# Shaping a minibinder against an anti-sigma factor antagonist

The starting design was a 79-residue helical minibinder set against an anti-sigma factor antagonist from Actinomycetes bacterium. All structures and binding effects described here were predicted by computation rather than measured in a laboratory.

Target sequence: MNVPGTEPLSLTATRTDERTHLVTVVGDVDLATAARLAEYLDQFEDRNVVVDLSSVWFLDSSGIQALLAAHRRIERRGGVLTIRGATPIVQKVLRVTGLDQVLSLEGHD

Starting binder sequence: SSYAFRYIVLGSDDPELLREVLEDIEEFQEFLKNSLKKLKERGAEEEDIEAAKRIYEDDKRNNKDFIERLKKRLKELEQ

Folding the sequences together gives this model.
Amino acid sequence: MNVPGTEPLSLTATRTDERTHLVTVVGDVDLATAARLAEYLDQFEDRNVVVDLSSVWFLDSSGIQALLAAHRRIERRGGVLTIRGATPIVQKVLRVTGLDQVLSLEGHD
Amino acid sequence: SSYAFRYIVLGSDDPELLREVLEDIEEFQEFLKNSLKKLKERGAEEEDIEAAKRIYEDDKRNNKDFIERLKKRLKELEQ
């Protein structure tokens, strides 16, 4: 049975206000898929990007690198990359790698 | 998949691209190393230190051959 979202990575974007895009990530972010995530994030305007990780249950060092690189590019242009909905497993990965101290996380102060 | 991407990069004749990719990889490895150091300095739980160490070591292992090939390719282009 062919289930929607069974491809390695599904990326969609919605503009949520004049200067903000919501990027929804579905699937694993790993060595096979991280380059696609990084490239996808590069195409947005240089304002704000909210990355919804609520459907991501695996994130390795390649995925961490992709998020950090996107953050740095957006910050250089005066924008903010914000993480929404990281699962407990992904939250731990962000914490032990220190990315939670670099990125903006919704609901985390 | 990752092998295909790396193969395409290694086939490039643009040394600026190769340098940029190499620098990004090395910069990220330094970021992970510093994060592990900070966890140890803060007295984080052993489970968290081991997780951070595994992430760092896995990244180094996954990129070792690619880094060596990038450096070799850059040497060839600089001649």

The binder's second helix laid Phe28 against the target's Ser61, Ile64, Gln65 and Leu68, and Phe31 against Leu68, Leu99 and Val102, while binder Leu32 and Ser35 met target Thr97. From the third helix, Glu47 and Asp48 formed salt bridges with target Lys92 and Arg95, Ala52 rested on Val96, and Ile55 and Asp59 reached Ser61. Each mutant was made from, and compared with, the best design so far, called the incumbent.

## 1. F28L, F31I and S35Q

Together, F28L, F31I and S35Q were predicted to stabilize the complex. All lay on the binder's second helix. Leu28 retained the packing on target Ile64, Gln65 and Leu68 but gave up Ser61, and Ile31 only grazed the hydrophobic patch that phenylalanine had covered. Ser35 had hydrogen-bonded to the target backbone at Thr97; the longer Gln35 reached the backbone at Arg95 and Val96 and lay along Val96, Thr97 and Gly98. That reach may have helped, although no mutation was tested alone. This mutant became the incumbent.

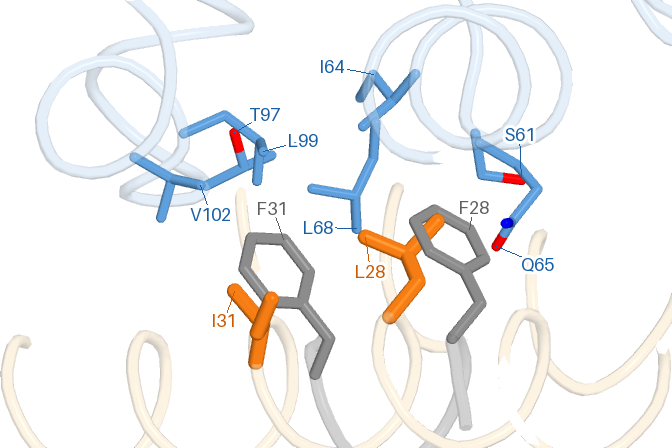
F28L and F31I near target Ile64, Leu68 and Leu99, with old side chains in gray, new ones in orange and target residues in blue. Only one of the repeated predictions is pictured each time, with dashes for its possible hydrogen bonds; some don't hold up in repeat predictions, and the text doesn't count them.

## 2. E27V

The E27V mutant was a better predicted binder. On the second helix, Glu27 had formed a salt bridge with target Arg72. Valine packed against that arginine instead, while binder Glu23 and Asp24 took over the charge pairing. Arginine has a nonpolar stem and a charged tip, and this arrangement plausibly served both. Although binder Asp59 lost its hydrogen bond to target Ser61, E27V was carried forward.

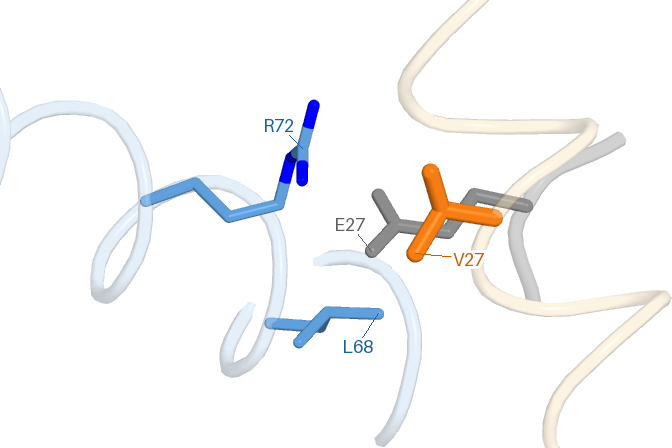
E27V beside target Leu68 and Arg72.

## 3. D48Y and A52I

Combining D48Y with A52I gave a large predicted loss. Both third-helix residues had packed on target Val96, and Asp48 had also paired with Arg95. The mutant could not be placed reliably, so its contacts were unknown. Removing the charge or crowding Val96 could each have been responsible.

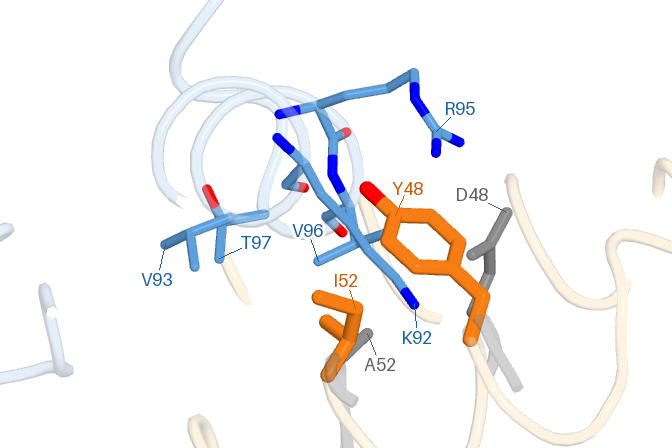
D48Y and A52I laid onto the incumbent's pose, near target Arg95 and Val96.

## 4. D59Y

With D59Y, the design was predicted to bind more weakly. Asp59, on the third helix, had packed on target Ser61. Tyrosine preserved that contact and added packing and a hydrogen bond with Gln65. The extra contacts did not explain the loss, though a large ring may have been awkward to accommodate here.

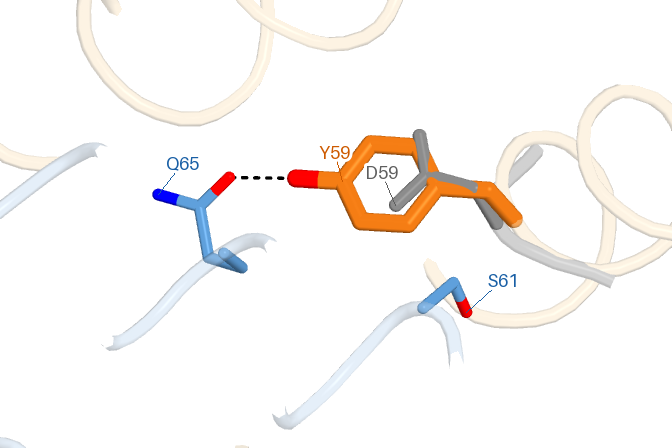
D59Y beside target Ser61 and Gln65.

## 5. L32F and Q35L

The pair L32F and Q35L was predicted to destabilize the complex severely. On the second helix, Leu32 had rested on target Thr97 and Gln35 had hydrogen-bonded to the backbone of Arg95. No trustworthy binding arrangement emerged. A leucine side chain cannot make that bond, and phenylalanine may have been too bulky, but their effects were not separated.

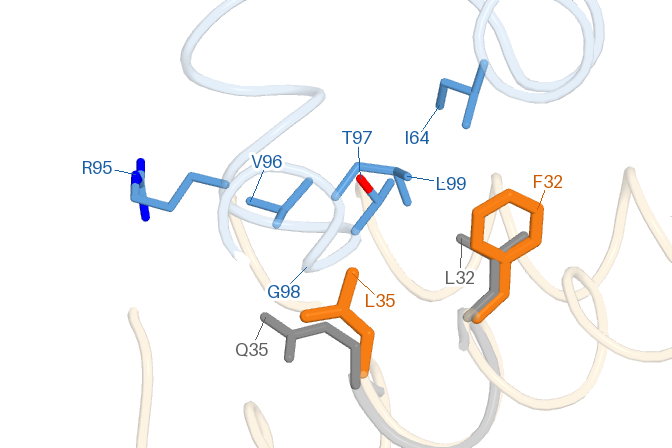
L32F and Q35L laid onto the incumbent's pose, near target Arg95, Val96, Thr97 and Gly98.

## 6. Q35N and A52L

A mutant carrying Q35N and A52L was a poorer predicted binder. The shorter amide of binder Asn35 bonded to the target backbone at Val96 instead of Arg95, and its packing shrank to Thr97. On the third helix, Leu52 touched Thr97 as well as Val96. Reduced reach at 35, added bulk at 52, or both could have accounted for the result.

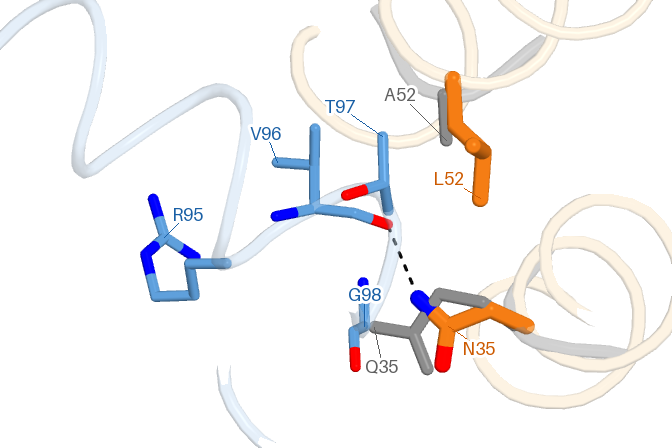
Q35N and A52L beside target Arg95, Val96, Thr97 and Gly98.

## 7. E20P and L28F

Introducing E20P and L28F led to a predicted loss. Binder Glu20 had formed a salt bridge with target Arg76, whereas proline made no lasting contact and may have strained the second helix. The restored Phe28 added target Ser61 and Leu99 to leucine's contacts. That broader coverage either did not help or was outweighed by the proline.

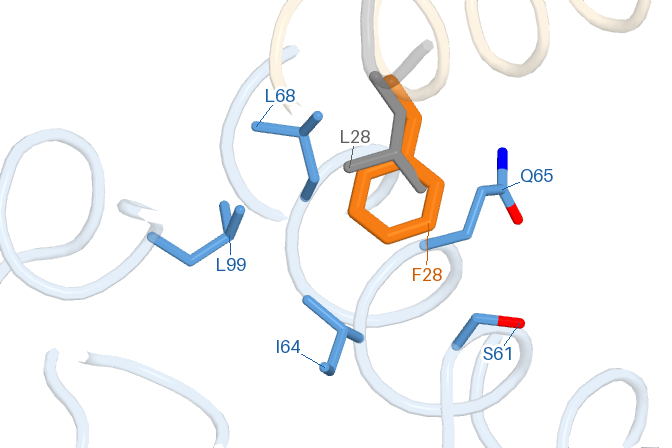
L28F among target Ser61, Ile64, Gln65, Leu68 and Leu99.

## 8. S1Y, S2Y and I55S

The S1Y, S2Y and I55S mutant was predicted to bind far more weakly, and its position on the target was uncertain. The serines at the binder's N-terminus had made no persistent contact, while Ile55, on the third helix, had packed on target Ser61 and Thr97. Replacing that hydrophobic side chain with a small polar one was a likely cause, though the tyrosines could not be excluded.

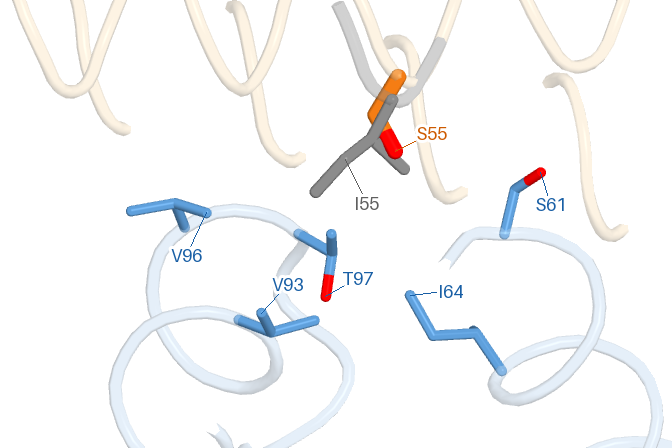
I55S laid onto the incumbent's pose, near target Ser61, Ile64 and Thr97.

## 9. N62Q

N62Q left predicted binding essentially unchanged. On the binder's third helix, Asn62 had just brushed the target's Ser61 and Ser62, and the longer glutamine hydrogen-bonded to both. Such bonds may merely replace those made with water, which could explain the lack of benefit. The mutation was not kept.

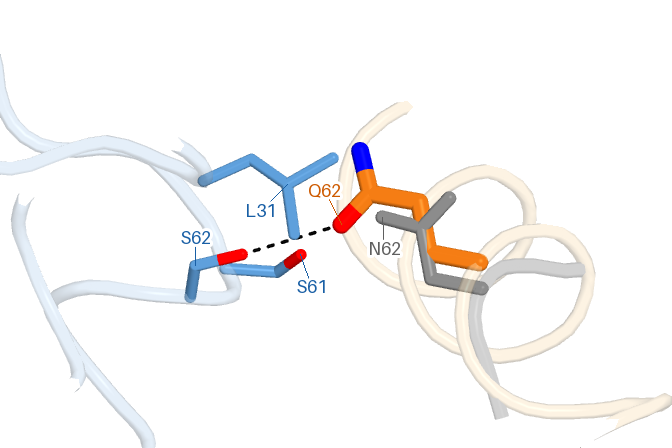
N62Q near target Leu31, Ser61 and Ser62.

## 10. E47L

E47L brought neither a predicted gain nor a loss. Glu47, early in the third helix, had packed against target Lys92 and formed a salt bridge with it, while leucine made no regular contact. The ion pair therefore appeared dispensable, perhaps because water screened it. The incumbent stayed.

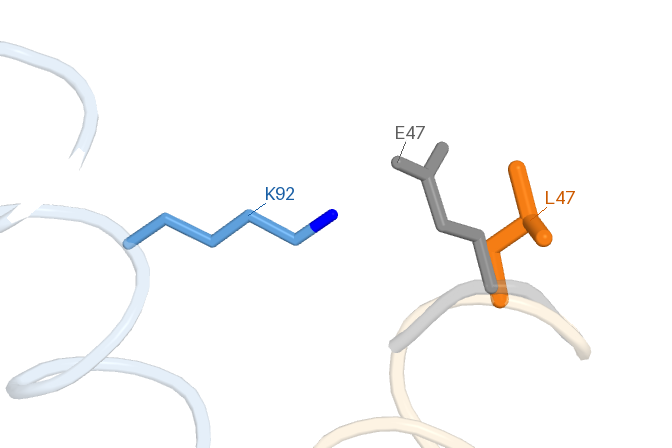
E47L near target Lys92.

## 11. D59N

The D59N mutant was predicted to bind about as tightly as the incumbent, and was set aside. Asparagine, similar in size to aspartate but neutral, loosened this third-helix contact with target Ser61 to a light touch. Neither the charge nor close packing seemed important here.

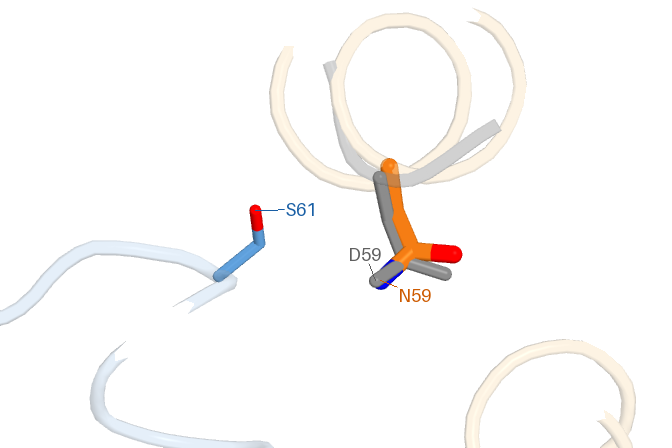
D59N beside target Ser61.

## 12. S1P, L32M and E47D

Taken together, S1P, L32M and E47D made little predicted difference. The binder's previously free N-terminal residue now skimmed target Leu31, Met32 packed on Thr97 as leucine had, and Asp47 preserved the salt bridge with Lys92. Elsewhere, binder Leu28, Ile31 and Ile55 gained hydrophobic contacts, while Gln35 lost its packing on target Val96. The interface substitutions largely conserved their chemistry, and none of the mutations was retained.

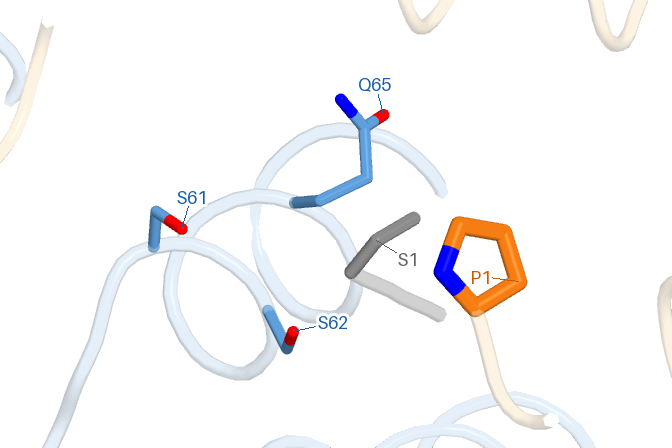
S1P, with target Ser61, Ser62 and Gln65 drawn.

## 13. D24N

Predicted binding held steady with D24N. On the second helix, Asp24 had formed salt bridges with target Arg72 and Arg73. Asparagine instead hydrogen-bonded to Arg72 and packed on Ala69, keeping a backbone hydrogen bond with Gln65. A neutral polar group apparently sufficed, but the incumbent kept aspartate.

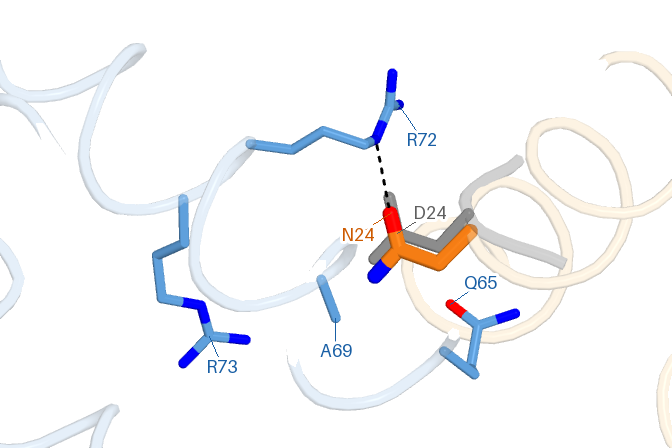
D24N among target Gln65, Ala69, Arg72 and Arg73.

## 14. E20D and D59S

The combination of E20D and D59S was predicted to bind more tightly. Shortening the second-helix acid removed its salt bridge with target Arg76, and third-helix Ser59 made only faint contact with target Ser61. These reduced contacts did not explain the gain. A preference for a small residue at 59 would fit the tyrosine and asparagine results, but neither mutation was isolated. This mutant became the incumbent.

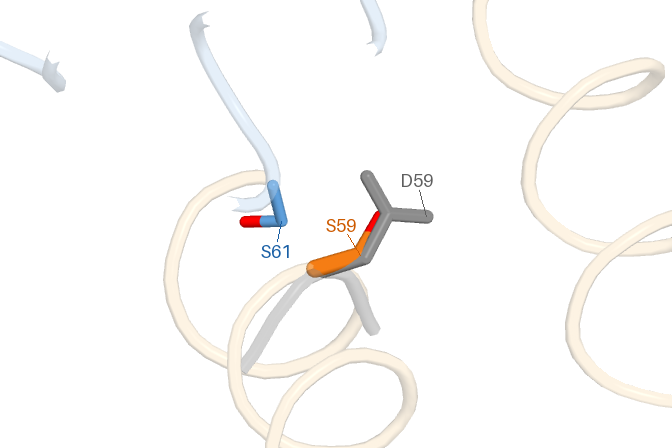
D59S beside target Ser61.

## 15. A52T

A52T was predicted to destabilize the complex. Third-helix alanine had packed on target Val96, whereas threonine hydrogen-bonded to its backbone. Binder Gln35 shifted its backbone bond from target Arg95 to Val96, and binder Asp48 lost its salt bridge with Arg95. The larger side chain probably disturbed a close fit, consistent with the losses in the mutants containing Ile52 or Leu52.

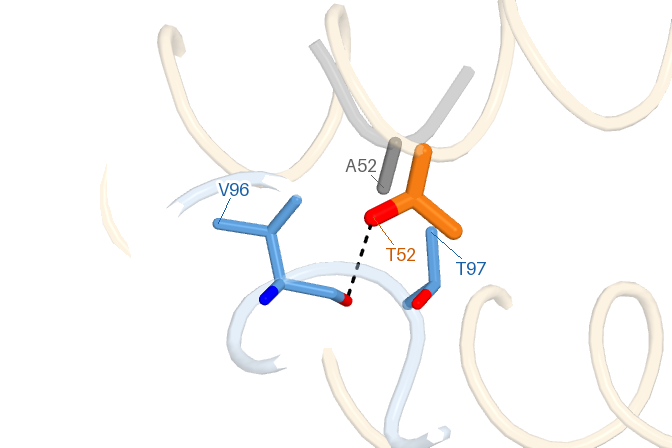
A52T beside target Val96 and Thr97.

## 16. L17K

L17K had no appreciable effect on predicted binding and was not adopted. Neither leucine nor lysine engaged the target from this second-helix position, so the added charge had no evident partner there.

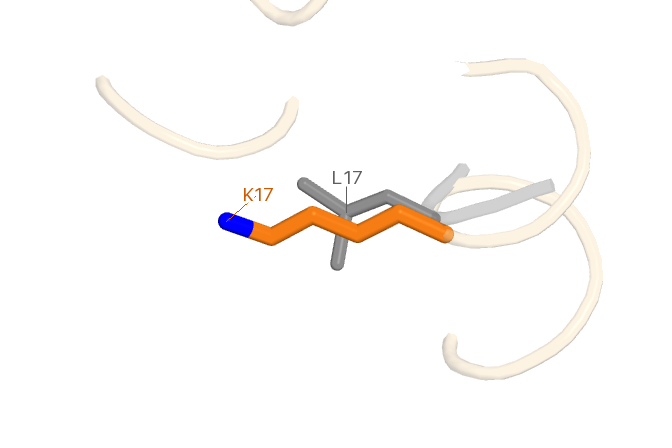
L17K, with no target residue close enough to be drawn.

## 17. A51Q, D58Q and D65M

The third-helix mutations A51Q, D58Q and D65M produced a poorer predicted binder. Ala51 and Asp58 had only brushed target Val96 and Ser61, respectively. Gln51 packed on Val96, and Gln58 packed on Asp60 and Ser61 and hydrogen-bonded to the latter. Binder position 65 remained out of contact. The richer contacts left the loss unexplained, and no single mutation could be blamed.

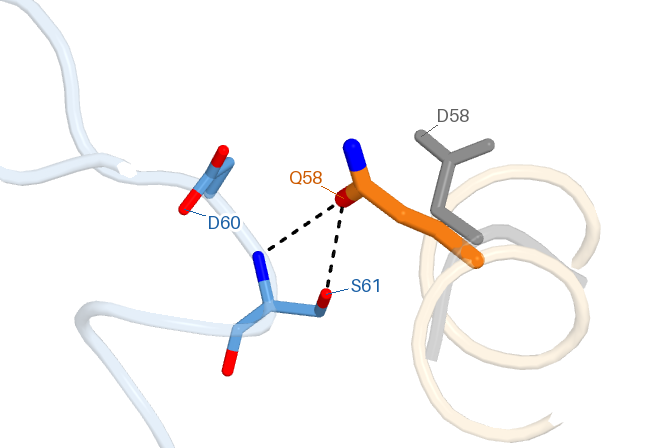
D58Q beside target Asp60 and Ser61.

## What the target favors

The best design came from mutant 14 and carried E20D, E27V, F28L, F31I, S35Q and D59S. It was predicted to bind far more tightly than the starting design, with a confidently modelled interface.

Final binder sequence: SSYAFRYIVLGSDDPELLRDVLEDIEVLQEILKNQLKKLKERGAEEEDIEAAKRIYEDSKRNNKDFIERLKKRLKELEQ

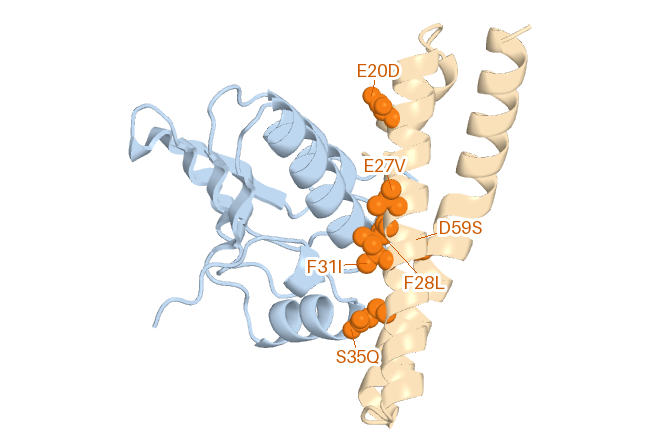
The final complex, with the target in pale blue, the binder in pale orange and side chains that differ from the start as orange spheres.

The predictions favored a core of moderately sized hydrophobic side chains: binder Leu28 against target Ile64, Gln65 and Leu68, Leu32 against Thr97, and Ile55 against Ser61 and Thr97. Beside these, they favored a long polar residue, Gln35, reaching the target backbone at Arg95, and a small Ala52 against Val96. Several of these preferences rested on combined mutations and remained tentative.

Around target Arg72, the favored arrangement was a nonpolar Val27 with Glu23 and Asp24 supplying charge, though asparagine also served at 24. Binder Asp48 paired with target Arg95 and was never replaced alone, while the salt bridges from binder positions 20 and 47 appeared expendable.

The predictions argued against enlarging binder residue 52 or placing a bulky ring at 59, and more tentatively against shortening or removing the amide at 35, giving up Ile55, or putting proline at 20. Extra hydrogen bonds around target Ser61 brought no predicted advantage in the mutants that added them.